# Fitting a nanobody to a helical patch on 5-carboxymethyl-2-hydroxymuconate Delta-isomerase

How does a binder grip a surface where polar, charged and oily groups lie side by side? This site on 5-carboxymethyl-2-hydroxymuconate Delta-isomerase, from Gammaproteobacteria, offers a helix bearing glutamines, an arginine, a leucine, a valine and several small residues, followed by a loop. Covering it means displacing water, and the new contacts have to repay that cost.

The structures described here are computer models, and every outcome is a prediction drawn from them, not a measurement.

Target sequence: MPHCVIEYARSLADKCDLSELLRRVHQAAFDSGLFGLEDIKTRALAVDHYLTGSGHAEFVHINLKILSGRSAEQKQQLSQRVLGAAVSFLGDLIASCSVEVSDMDRASYAKKVS

Starting nanobody (VHH): QVQLQESGGGLVQAGGSLRLSCVASGRSISEDIVVWFRQAPGKERKFVAAILNIFLWYAESVKGRFTISRDNAKNTVHLQMNSLKPEDTAVYYCHSLDIQTGRQYWGKGTQVTVSS

The two are predicted to dock like this:
Amino acid sequence: MPHCVIEYARSLADKCDLSELLRRVHQAAFDSGLFGLEDIKTRALAVDHYLTGSGHAEFVHINLKILSGRSAEQKQQLSQRVLGAAVSFLGDLIASCSVEVSDMDRASYAKKVS
Amino acid sequence: QVQLQESGGGLVQAGGSLRLSCVASGRSISEDIVVWFRQAPGKERKFVAAILNIFLWYAESVKGRFTISRDNAKNTVHLQMNSLKPEDTAVYYCHSLDIQTGRQYWGKGTQVTVSS
């Protein structure tokens, strides 16, 4: 069950349509072929208090939390696809954009499906 | 020293074609995300197209008319621009992002002017 969590500098909301960023990240995760569309949960969290290096440049960080078992190559292609989708939308609005893929432990992951 | 150099701009009539090139020196850009941006006079810089490995992205306004491609042997990224319109008139910039380190590199731009 992939959880795509987007953290963004709050001021970015005044400069672009964050709903479109969410849609692009969501679509990129689906286009990877690793997940069913109905399993993908994508959300964005504003960050009010942050530092970026020696300053306060705007950033976006995307954590793709996925169930363990994918290969290193599958994870790399997933992170690259999501990074490209985000950068193609954000352009030069931000100082940095990063994507990581985190494995969730299958044995301890629990969910309710209706 | 890492440098990006754009070329291939110029004056062209509407409906014509141009091919832009972005040649890198000082490091390989084969693993970078490479982006073409454009900036019309008095306007903000806007995304045009990007390439990362096998993945391609296009602005809606250029889909079907522009094609981005990479020639790793020449450390070069191209933008083939077909069916050009006056609204495509801008300075086109090549931008390369090292996705491992986050370092960014910019070219100085090449002018594209499309006359009616």

Numbering runs sequentially along each chain and follows no antibody scheme. All substitutions are in the binder, whose variable loops are CDR1, CDR2 and CDR3. Each candidate is built from and compared with the parent sequence, the best design so far. The starting nanobody has no reliably modelled position on the target.

## CDR2 and the target helix

Q: What does L52I do in CDR2, where the binder's Leu52 has no contacts that can yet be assigned?

A: It is predicted to be beneficial and joins the parent sequence. The nanobody now takes a defined position, with Ile52 against the target's Gln80. Leucine and isoleucine are isomers, so the gain probably comes from shape: isoleucine branches closer to the backbone.

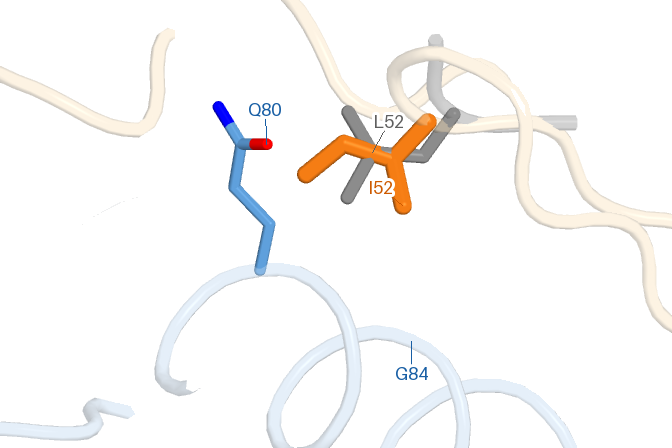
L52I near the target's Gln80 and Gly84, with the old side chain in gray, the new one in orange and target residues in blue. Dashes in these pictures mark polar contacts in a single prediction; the discussion ignores those that don't recur across predictions.

Q: The binder's Phe55, also in CDR2, rests against the target's Arg81. What happens with F55L?

A: This is a far poorer predicted binder, with no dependable placement. A flat ring can lie along an arginine side chain, and the smaller, branched leucine may be unable to match that fit.

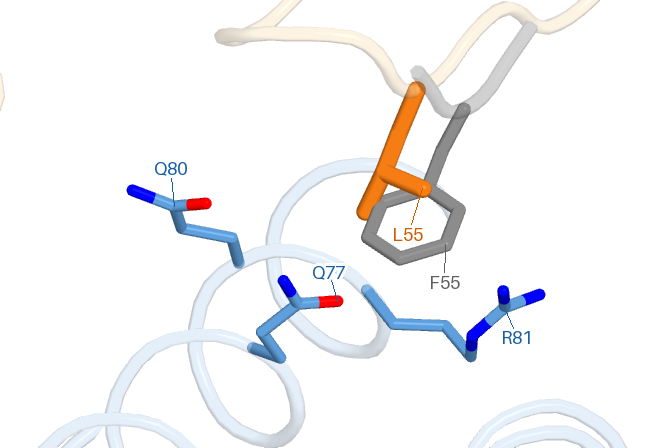
F55L beside the target's Gln77, Gln80 and Arg81.

Q: How does I52E+F55S fare, replacing the isoleucine on the target's Gln80 and the ring on its Arg81?

A: The pair is predicted to be severely damaging, and the complex becomes uncertain. Glutamine and arginine have hydrocarbon stems beneath their polar tips, which the polar replacements probably cover poorly.

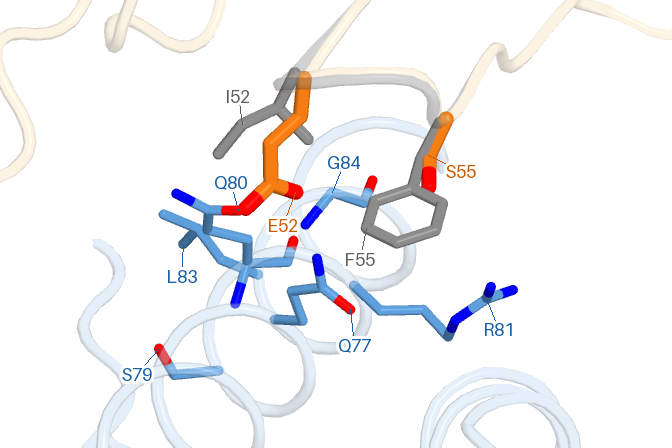
I52E+F55S laid onto the parent's pose, near target residues including Gln80 and Arg81.

## CDR3, CDR1 and the helix's aliphatic side chains

Q: In CDR3, Ile99 touches the target's Gln80 and Leu83. What is the effect of I99S?

A: It is predicted to diminish binding sharply, leaving no trustworthy arrangement. Serine is short and polar, so it likely gives up the hydrophobic contact with the target's Leu83.

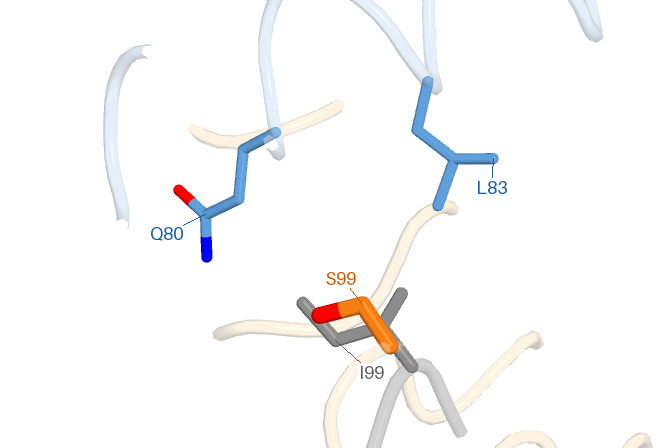
I99S with the target's Gln80 and Leu83.

Q: CDR1's Ile33 lies against the target's Val87. What does I33T bring?

A: The substitution is predicted to be strongly deleterious, and the nanobody cannot be placed reliably. Threonine keeps the branching but is shorter and carries a hydroxyl, probably a poor partner for valine's methyl groups.

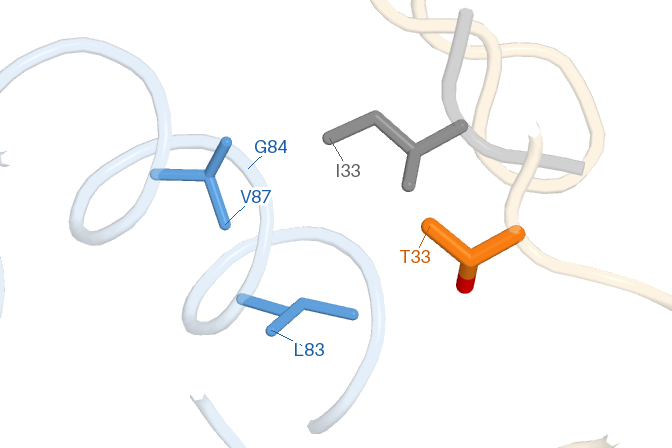
I33T near the target's Leu83, Gly84 and Val87.

## Around the helix's small residues

Q: CDR2's Trp57 covers the target's Arg81, Gly84, Ala85 and Ser88, while CDR3's Arg103 makes no lasting contact. How does W57F+R103P compare?

A: It is a better predicted binder, and both substitutions carry forward. Phe57 keeps the target's Gly84, Ala85 and Ser88 but leaves Arg81, and Pro103 has no consistent partner. The smaller ring may sit more neatly on this shallow surface, or proline may stiffen CDR3; their contributions cannot be separated.

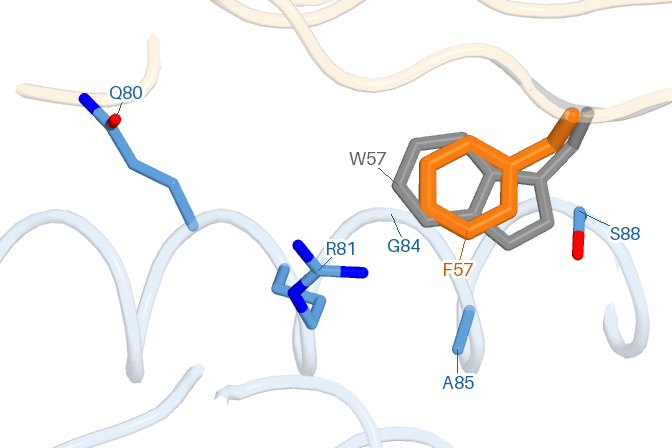
W57F with the target's Gln80, Arg81, Gly84, Ala85 and Ser88.

Q: What about V35A+F57P, where CDR1's Val35 only grazes the target's Val87 and the binder's Phe57 covers Gly84, Ala85 and Ser88 on the helix?

A: Together they are predicted to be highly damaging, and no clear binding mode emerges. Proline removes the aromatic face and constrains the backbone, while alanine may leave a gap. Either could matter.

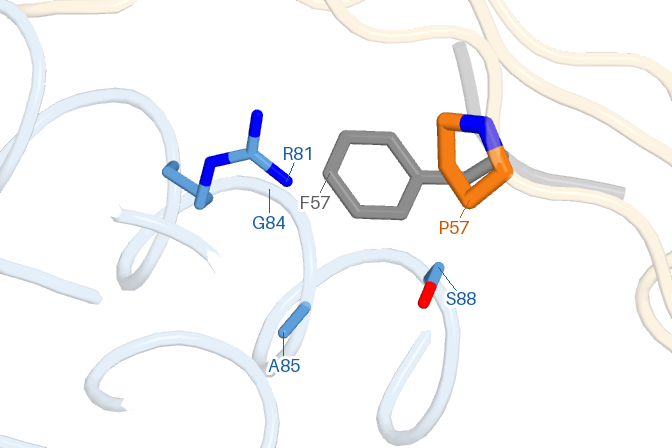
F57P near the target's Arg81, Gly84, Ala85 and Ser88.

Q: I52G+F57L alters the side chain on the target's Gln80 and the ring over its Gly84, Ala85 and Ser88. What follows?

A: The result is a much poorer predicted binder whose contacts cannot be assigned. Both substitutions remove nonpolar surface, and glycine may also loosen CDR2.

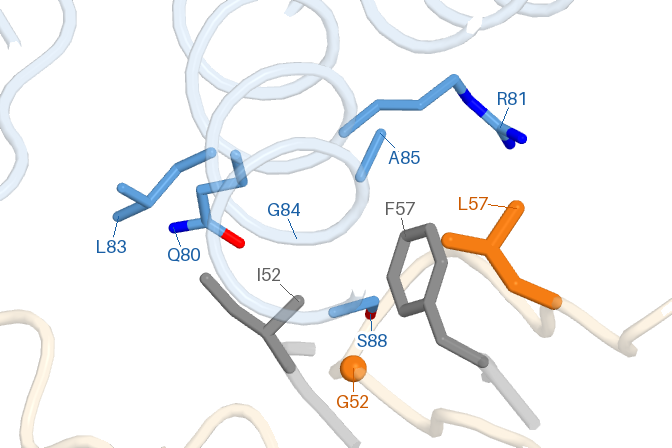
I52G+F57L along the target helix, including Gln80, Gly84, Ala85 and Ser88.

## The glutamine and arginine patch, and the edge of CDR1

Q: In the current parent sequence, Phe55 meets the target's Gln80 and Arg81. What does F55Y do?

A: It is predicted to diminish binding and is not kept. Tyr55 touches the same target residues, so the contacts do not explain the drop. One possibility is that its hydroxyl loses water without gaining a partner.

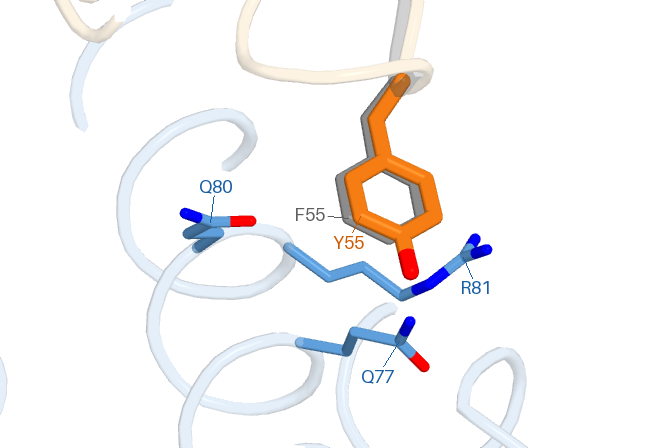
F55Y beside the target's Gln77, Gln80 and Arg81.

Q: The binder's Ile52 and Phe55 share the target's Gln80, with the ring also reaching Arg81. How does I52Q+F55N perform?

A: This combination is predicted to be very deleterious, with no convincing complex. Amides could in principle hydrogen bond to these target residues, but that apparently does not make up for the lost packing.

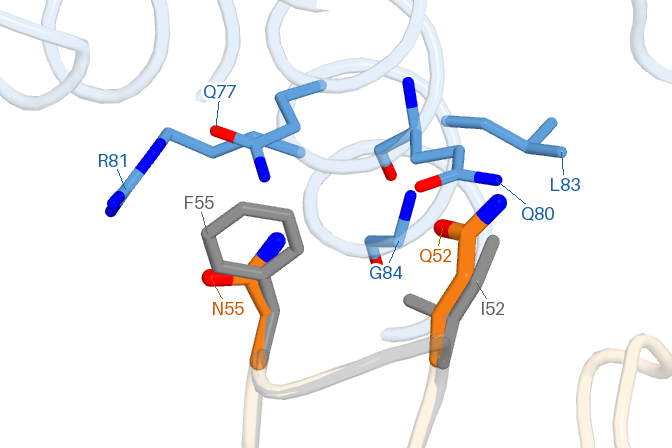
I52Q+F55N overlaid on the parent's pose, near target residues including Gln80 and Arg81.

Q: CDR1's Ser28 has no persistent contact with the target. What comes of S28T?

A: It is predicted to be neutral, and the parent sequence keeps serine. Thr28 also lacks a regular partner, so its extra methyl group probably has little to act on.

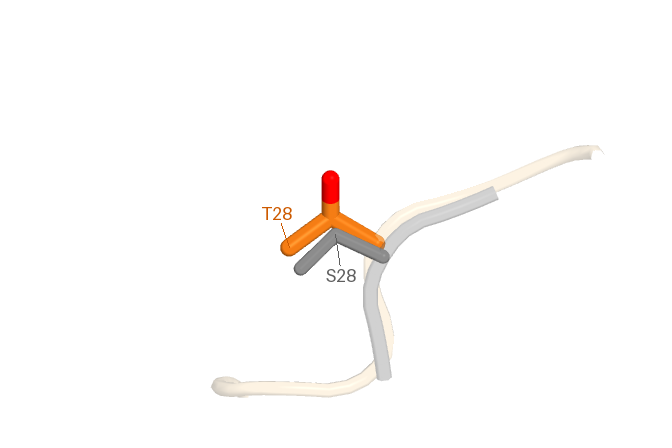
S28T, with no target residue close enough to draw.

Q: What happens when F55D puts a negative charge in place of the ring on the target's Gln80 and Arg81?

A: The change is predicted to be severely damaging, and the nanobody's position becomes unclear. A nearby arginine does not guarantee a salt bridge. Aspartate is short and costly to strip of water, and it likely cannot replace the ring's broad surface.

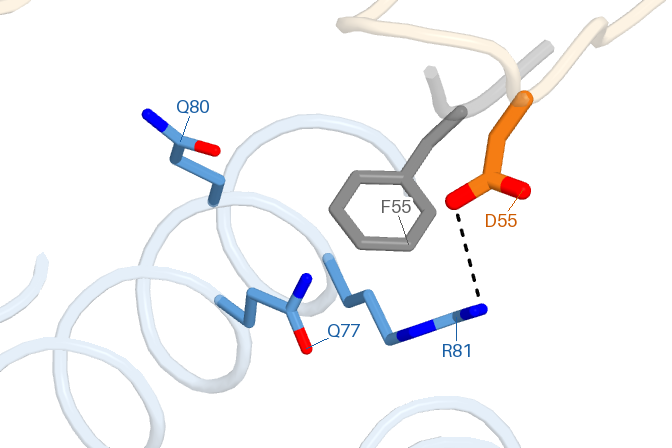
F55D with the target's Gln77, Gln80 and Arg81.

Q: How does F55L behave now that the parent sequence carries W57F+R103P and Phe55 touches the target's Gln80 as well as Arg81?

A: It again gives a far poorer predicted binder without a defined placement. The same result in both backgrounds suggests that this position needs aromatic shape as well as hydrophobicity.

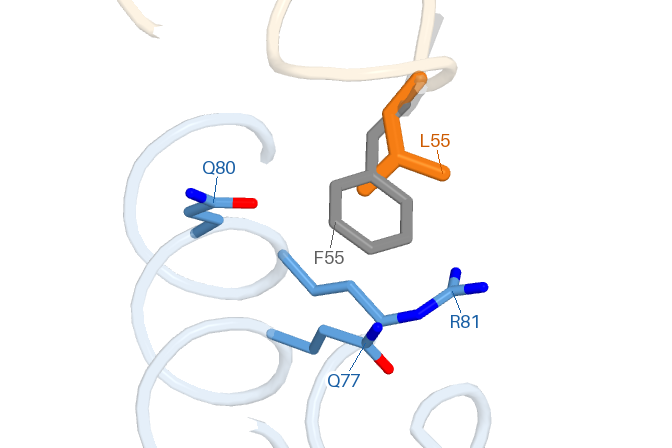
F55L near the target's Gln77, Gln80 and Arg81.

## Hydrogen bonds and neighbouring packing

Q: CDR3's Gln104 hydrogen bonds to the backbone of Ala95 in the target's loop. What is the effect of Q104I?

A: It is predicted to diminish binding greatly, and the modelled complex is unreliable. Isoleucine's side chain cannot hydrogen bond, which may cost this link, although a change in CDR3's shape is also possible.

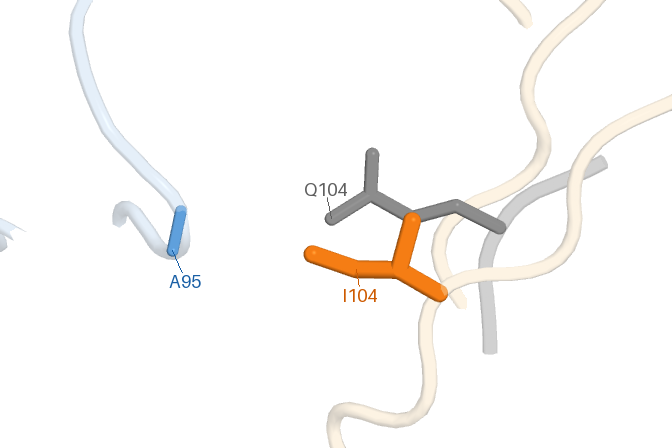
Q104I beside the target's Ala95.

Q: CDR2's Asn53 hydrogen bonds to the target's Gln80, and its neighbour Phe55 lies on that glutamine and the adjacent Arg81. How does N53S+F55L fare?

A: The pair is predicted to be strongly deleterious, with no settled binding mode. F55L alone already has that effect, so this candidate says little about Ser53.

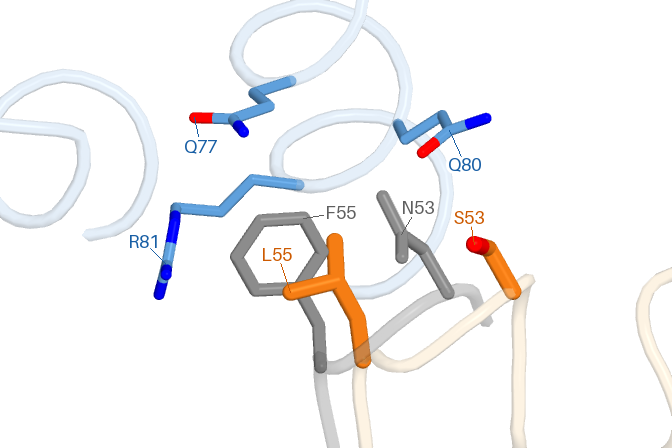
N53S+F55L with the target's Gln77, Gln80 and Arg81.

Q: F57N+Q104K replaces the ring over the target's Gly84, Ala85 and Ser88 and the glutamine bonded to its Ala95. What results?

A: This candidate is a much poorer predicted binder and cannot be positioned with confidence. Asparagine offers little nonpolar cover, and lysine may not reproduce glutamine's hydrogen bond geometry. Neither can be singled out.

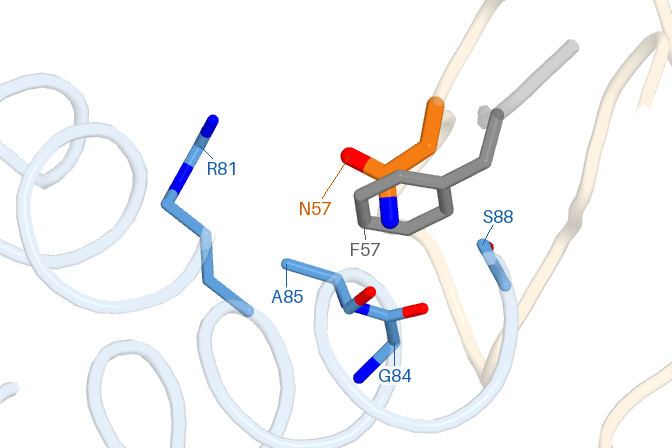
F57N near the target's Arg81, Gly84, Ala85 and Ser88.

Q: What does I52S+F55T do, placing small hydroxyl side chains where isoleucine meets the target's Gln80 and phenylalanine meets its Gln80 and Arg81?

A: It is predicted to be highly damaging, leaving no interface that can be trusted. As with the other polar pairs at these positions, lost packing is the likely cause.

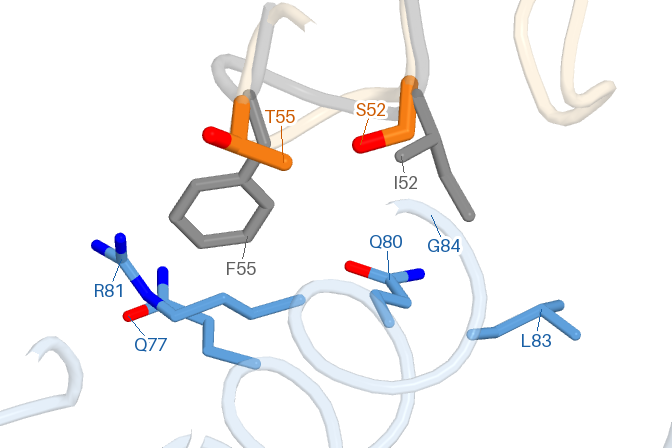
I52S+F55T superimposed on the parent's pose, near target residues including Gln80 and Arg81.

## The middle of the helix face

Q: The binder's Ile33 touches the target's Val87. What happens with I33L?

A: It is predicted to boost binding greatly and enters the parent sequence. Leu33 keeps the target's Val87 and also reaches Leu83. These lie about a helical turn apart, and branching farther from the backbone probably lets leucine span them.

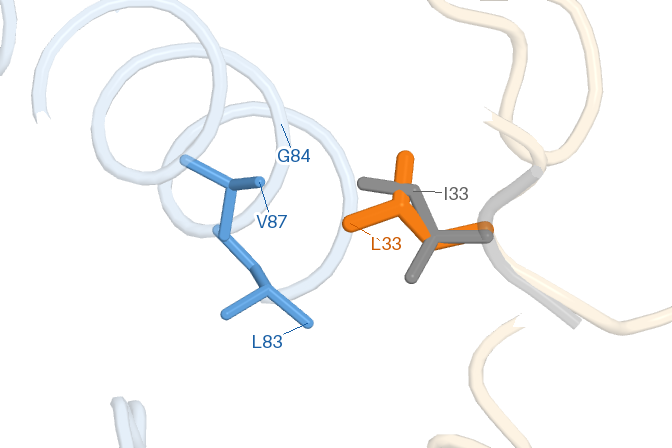
I33L with the target's Leu83, Gly84 and Val87.

Q: The binder's Phe57 still covers the target's Gly84, Ala85 and Ser88. How does F57M compare?

A: It is predicted to be strongly deleterious and is not kept. Met57 touches only the target's Gly84. The binder's Leu33 gains contact with that glycine, but its Phe55 loses the target's Gln80. A flexible chain seems to cover this patch less well than a ring, and it may let the interface shift.

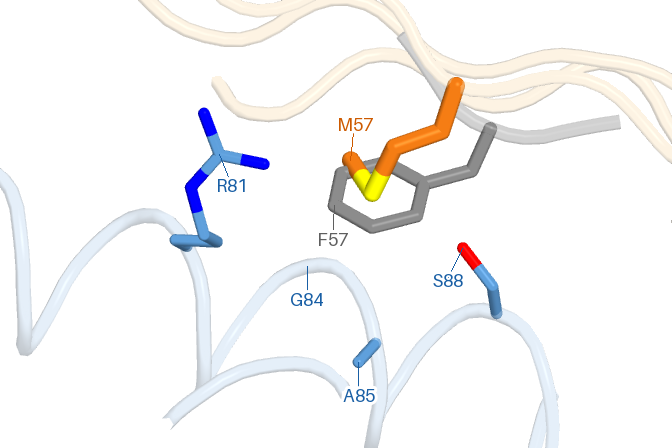
F57M near the target's Arg81, Gly84, Ala85 and Ser88.

## The whole interface

The best design carries I33L+L52I+W57F+R103P. It is a far better predicted binder than the starting nanobody, and its interface is modelled with confidence.

Final sequence: QVQLQESGGGLVQAGGSLRLSCVASGRSISEDLVVWFRQAPGKERKFVAAIINIFLFYAESVKGRFTISRDNAKNTVHLQMNSLKPEDTAVYYCHSLDIQTGPQYWGKGTQVTVSS

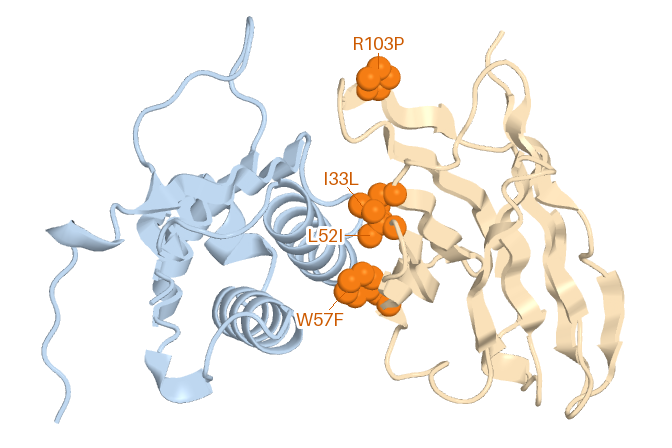
The final complex, with the target in pale blue, the binder in pale orange and side chains that differ from the start as orange spheres.

The predictions favor well-fitted nonpolar side chains along the target helix, even against its polar residues. The binder's Leu33 spans the target's Leu83 and Val87, its Ile52 meets the target's Gln80, and its Ile99 links that glutamine with the target's Leu83. The preferred isomer depends on the spot: leucine at 33, isoleucine at 52.

Phenylalanine is favored at binder position 55, where it finally lies against the target's Gln77, Gln80 and Arg81, and at 57, over the target's Gly84, Ala85 and Ser88. Tyrosine at 55 is a milder predicted setback than leucine or aspartate. The preference for phenylalanine over tryptophan at 57 is tentative, because it arrives together with R103P.

Around this core, the binder's Asn53 hydrogen bonds to the target's Gln80. In the nanobody framework, Arg45 forms a salt bridge with the target's Asp92, while Phe37 and Phe47 touch the target's Gly91 and Ser88, respectively. None of these binder residues is tested alone. The predictions also favor keeping the binder's Gln104, although its earlier hydrogen bond is not among the final contacts.

What the predictions disfavor is trading the central packing residues for small, polar or charged ones, or replacing either CDR2 phenylalanine with a nonaromatic side chain.